A single tryptophan stands out among the side chains of this site on protein GrpE from the Parcubacteria group. It belongs to a helical surface rich in isoleucine, leucine and phenylalanine, with polar and charged residues among them.

The target sequence: MEDQQNNLEKELIECKQKAEEYLLGWQRERADFVNYKRDETKIQEESRFYMKSKIIYEFLAILDNFDMALNHMPEDLKDNNWVKGVSHIRQQLEMILRGEGAEEIKCIGDKFDPTLHESLEDIESDEESGIILEELQKGYKLDGRVIRPSKVKISK

The starting design, a 77-residue minibinder: GLKKFVKAAEKAEKELEKAGDDKKKLIKVMEKIIKLAKKQRKAGKDKDLSDDDKADLPKGLAKLMKVFRKFMKKYFG

All structures and binding effects described here were computed, and none was measured in an experiment. Each variant was made from the best design up to that point, the parent sequence, and compared with it. At the start, the binder's second and third helices lay against GrpE.

Leu64→Ile, in the binder's third helix, caused a large predicted loss. The leucine had rested on target Phe59, and the variant could not be placed on GrpE with confidence. Isoleucine is just as hydrophobic but branches nearer the backbone, so shape or helix preference probably mattered.

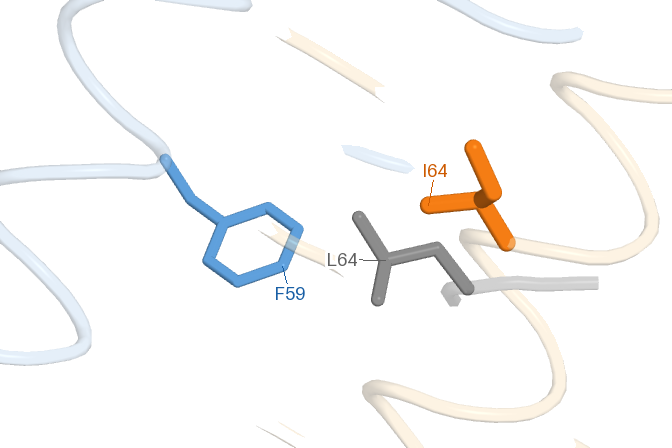
Binder Leu64→Ile beside target Phe59, with the old side chain in gray, the new one in orange and the target in blue. In every panel, a dashed line is a polar contact in that particular model; some don't hold up in repeat predictions, and the text doesn't count them.

Lys45→Met/Leu61→Phe scored below the parent sequence. Position 45, in the second helix, traded target Asn65 for Ala69, while position 61, in the third, kept target Phe66 and Ile89 but lost Ile62. Other contacts shifted too: binder Lys38 gained a salt bridge to target Glu58, and binder Met30 and Ile33 lost packing. Neither swap alone could be blamed.

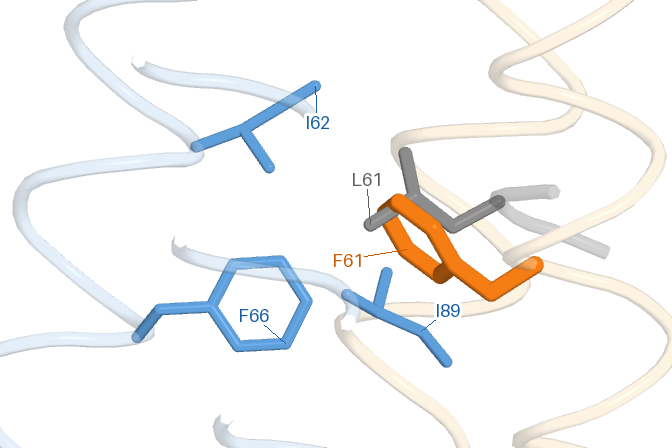
Binder Leu61→Phe with target Ile62, Phe66 and Ile89.

With Ile33→Val, predicted affinity decreased sharply. This second-helix isoleucine had touched target Ile55 and Phe59, and no reliable complex emerged without it. Valine is one carbon smaller and may have left that hydrophobic junction underfilled.

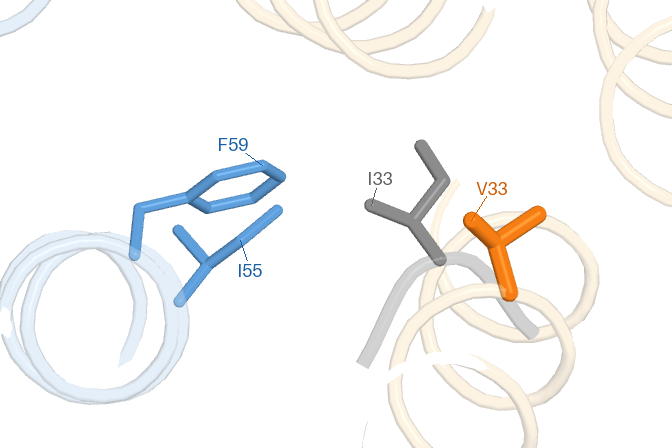
Binder Ile33→Val, overlaid on the parent's pose, with target Ile55 and Phe59.

Phe76→Val was computed to be strongly unfavorable. Near the end of the third helix, the ring had lain against target Arg48, Met51 and Lys52, while the backbone hydrogen-bonded to Arg48. The variant's placement was uncertain. Arginine and lysine offer long carbon stems for packing, which valine was probably too short to span.

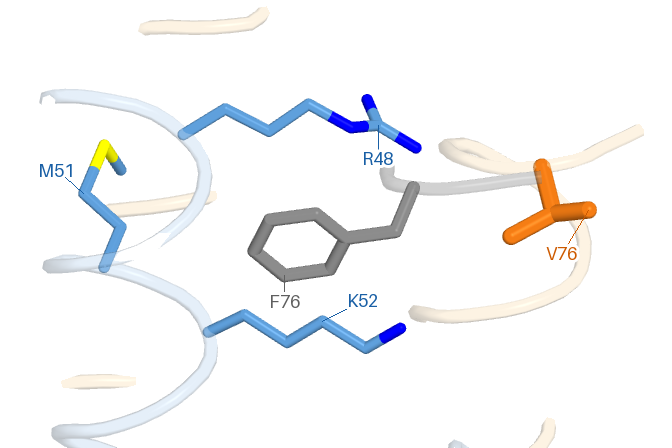
Binder Phe76→Val, overlaid on the parent's pose, with target Arg48, Met51 and Lys52.

Phe76→Glu made a much poorer predicted binder, with no dependable pose. An acid might seem suited to target Arg48 and Lys52, but both swaps at this position suggested that broad nonpolar contact counted for more than complementary charge.

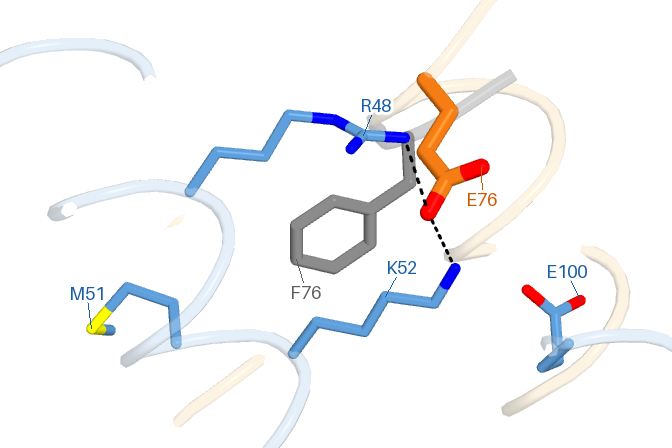
Binder Phe76→Glu with target Arg48, Met51, Lys52 and Glu100.

Arg41→Ile/Met65→Ser scored far below the parent sequence. In the second helix, Arg41 had touched target Ala61 and made a backbone hydrogen bond to target Asn65. In the third, Met65 had nestled among target Ile89, Gln92, Leu93 and Ile96. Small, polar serine would cover that patch poorly, although with paired swaps and no trustworthy complex the cause stayed open.

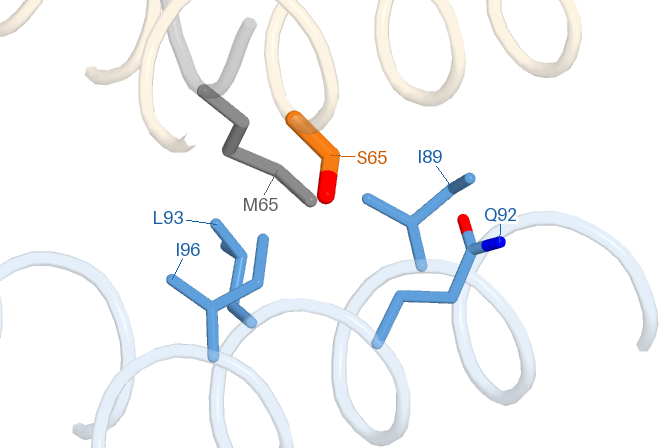
Binder Met65→Ser with target Ile89, Gln92, Leu93 and Ile96.

Phe68→Tyr brought a steep predicted loss and left the binding geometry unresolved. The third-helix phenylalanine had sat among target Ile55, Phe59, Ile96 and Leu97. Tyrosine adds only a hydroxyl, but that group may have been crowded, or costly to strip of water, in such oily surroundings.

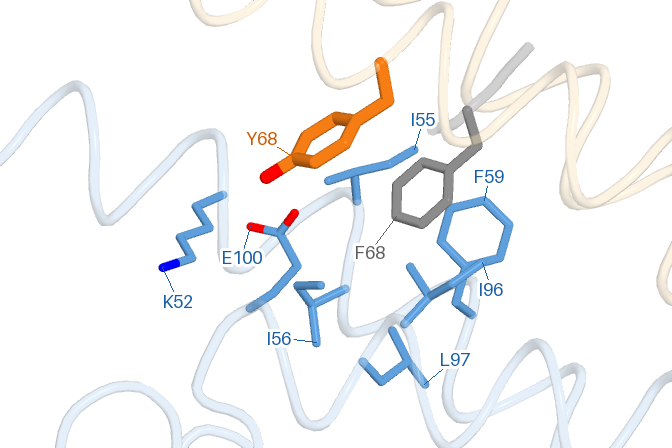
Binder Phe68→Tyr amid target residues including Ile55, Phe59, Ile96 and Leu97.

Arg69→Asn greatly decreased predicted affinity. The arginine had leaned from the third helix onto target Ile96, and its replacement gave no convincing pose. Asparagine is shorter and less comfortable in helices, either of which could have contributed.

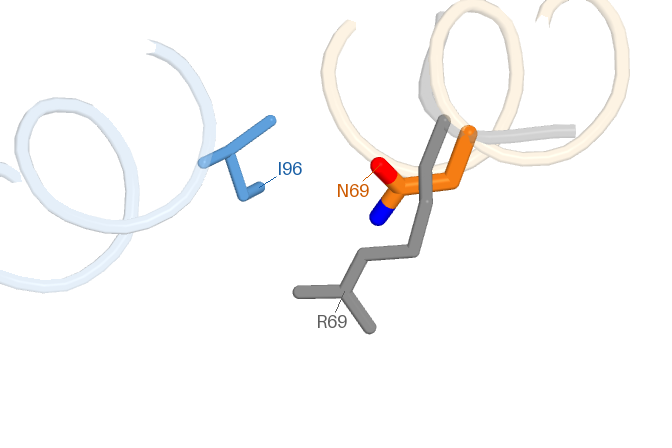
Binder Arg69→Asn, overlaid on the parent's pose, with target Ile96.

Phe68→Leu was computed to be highly unfavorable, and the complex was poorly defined. Leucine preserved nonpolar character, so the hollow formed by target Ile55, Phe59, Ile96 and Leu97 appeared to need the size or flat shape of phenylalanine as well.

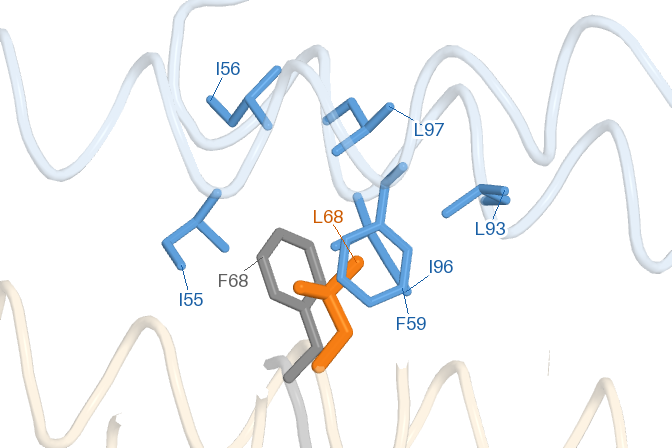
Binder Phe68→Leu with target Ile55, Ile56, Phe59, Leu93, Ile96 and Leu97.

Ile33→Val/Lys54→Thr scored far below the parent sequence and could not be positioned reliably. Lys54, in the third helix, had only grazed target Trp82. Because the valine swap had already been very costly alone, this variant revealed little about threonine.

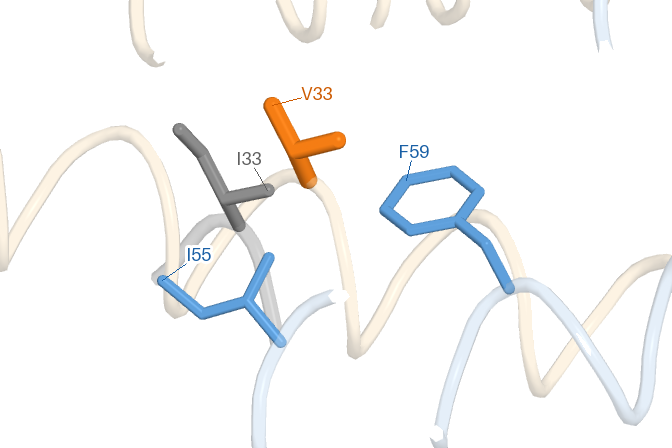
Binder Ile33→Val with target Ile55 and Phe59.

Met65→Asp produced a large predicted loss, with no credible bound arrangement. A short, charged side chain replaced a flexible, nonpolar one facing target Ile89, Leu93 and Ile96. Lost packing and the cost of burying charge were plausible causes, and the former also fitted the serine variant.

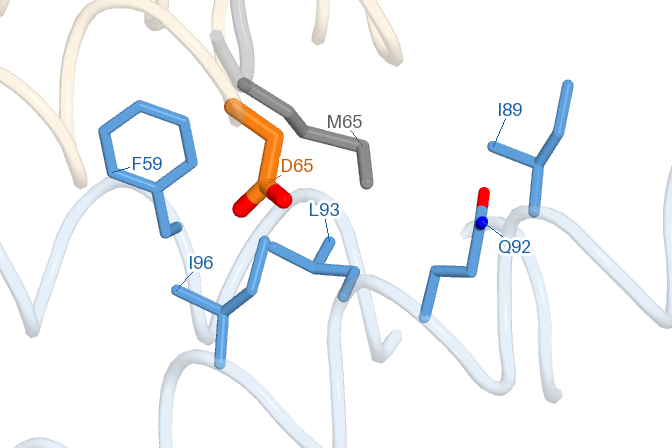
Binder Met65→Asp, overlaid on the parent's pose, with target Phe59, Ile89, Gln92, Leu93 and Ile96.

Arg41→Met/Phe68→Glu was a far poorer predicted binder, of uncertain pose. Putting an acid in place of the ring beside target Phe59 and Leu97 was the likelier cause, given the other swaps at position 68, but the methionine's effect was not separated.

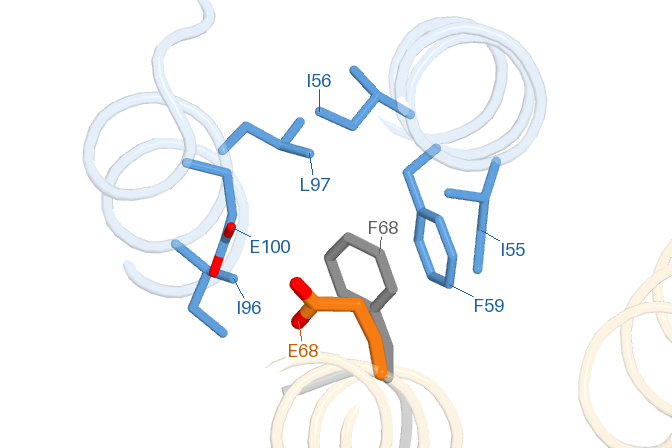
Binder Phe68→Glu, overlaid on the parent's pose, with target residues including Ile55, Phe59, Ile96 and Leu97.

With Arg41→Gln/Leu61→Phe, predicted affinity increased. Gln41 fitted against target Ile62, Asn65 and Phe66, hydrogen-bonding to Asn65 and to the backbone of Ile62, while Phe61 retained target Phe66 and Ile89. As in the earlier Phe61 variant, binder Lys38 formed a salt bridge with target Glu58, and binder Met30 and Ile33 lost contacts. The contrast pointed toward glutamine, whose amide can both donate and accept hydrogen bonds, but neither swap was tested alone. Both entered the parent sequence.

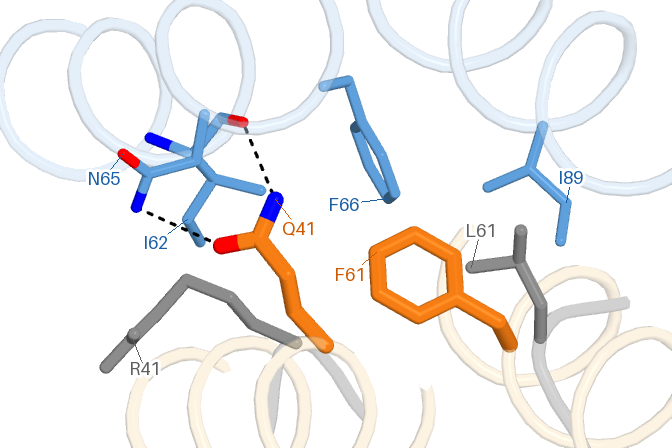
Binder Arg41→Gln/Leu61→Phe, with the old binder overlaid on the new pose, beside target Ile62, Asn65, Phe66 and Ile89.

Lys54→Trp scored far below this new parent sequence. The lysine had by now settled against target Trp82. Tryptophan kept that contact, and binder Pro58 even gained one with target Ile89, so the contacts did not explain the loss.

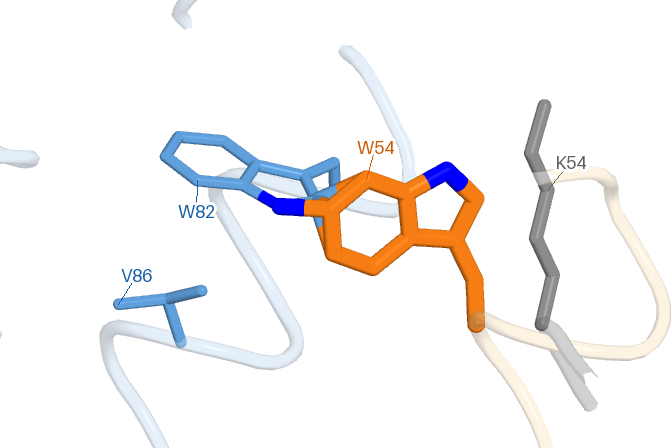
Binder Lys54→Trp with target Trp82 and Val86.

Met72→Glu left predicted affinity about unchanged. The third-helix methionine had contacted target Lys52 and Glu100, whereas glutamate touched and hydrogen-bonded to target Asn65. The binder had adopted a different pose, so the tie did not show that an acid suited the original location. Met72 was retained.

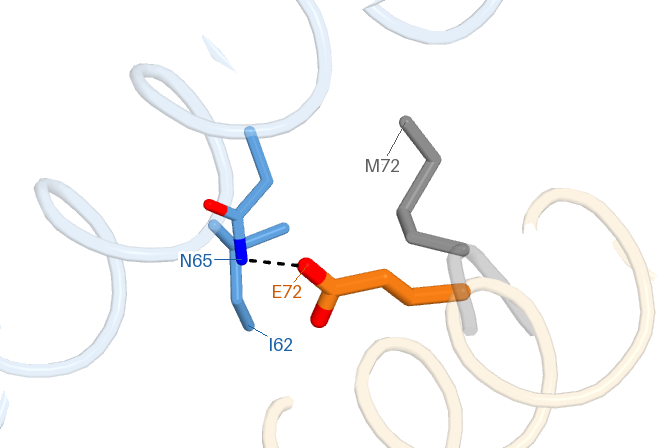
Binder Met72→Glu, with the old binder overlaid on the new pose, beside target Ile62 and Asn65.

Pro58→Phe gave a predicted gain. Proline, early in the third helix, had reached only target Trp82, while phenylalanine also covered Gly85, Val86 and Ile89, though binder Leu57 lost touch with Trp82. Having no side chain, glycine leaves a dip in a helix surface, which the ring probably filled. Removing proline may also have steadied the binder's helix. The swap joined the parent sequence.

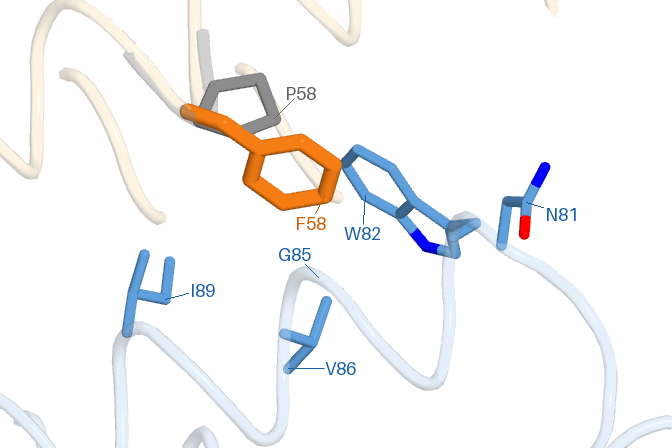
Binder Pro58→Phe with target Asn81, Trp82, Gly85, Val86 and Ile89.

Gly44→Ala was computed to be unfavorable and was not kept. The second-helix glycine had scarcely met target Trp82. Alanine and binder Leu49 both packed against that ring, but binder Phe58 lost target Val86. The added methyl may have disturbed a better fit nearby.

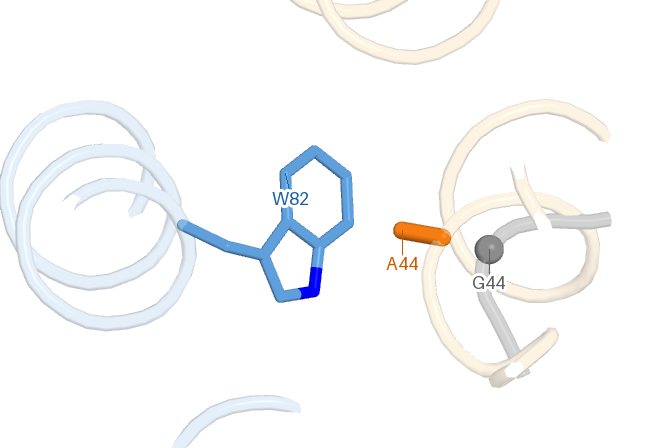
Binder Gly44→Ala with target Trp82.

The best design overall carried Arg41→Gln/Pro58→Phe/Leu61→Phe. It was a far better predicted binder than the starting design, with a confidently modelled interface.

Its sequence: GLKKFVKAAEKAEKELEKAGDDKKKLIKVMEKIIKLAKKQQKAGKDKDLSDDDKADLFKGFAKLMKVFRKFMKKYFG

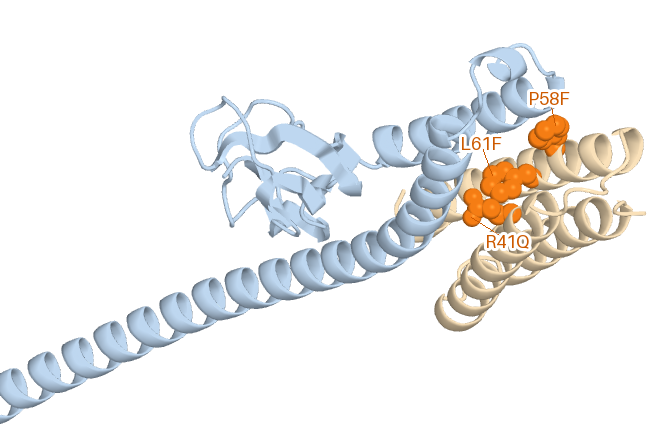
The whole final complex, with GrpE in pale blue, the binder in pale orange and the side chains from Arg41→Gln/Pro58→Phe/Leu61→Phe as orange spheres.

Against this target, the predictions favored a stripe of large nonpolar side chains along the binder's third helix: Phe58 over target Trp82 and Gly85, Phe61 against Phe66 and Ile89, Met65 on Leu93 and Ile96, Phe68 among Ile55, Phe59 and Leu97, and Phe76 across Arg48, Met51 and Lys52. The second helix added polar contacts, with Gln41 offering an amide to target Asn65 and the Ile62 backbone, and Lys38 a positive charge to target Glu58.

The predictions also favored keeping binder Ile33, Gly44, Lys54, Leu64 and Arg69. They argued against smaller or acidic side chains at positions 65, 68 and 76, and against a hydroxyl on the ring at 68. Near target Trp82, added bulk helped at position 58 but hurt at 44 and 54, so the computed preference was for a precise fit over extra contact alone.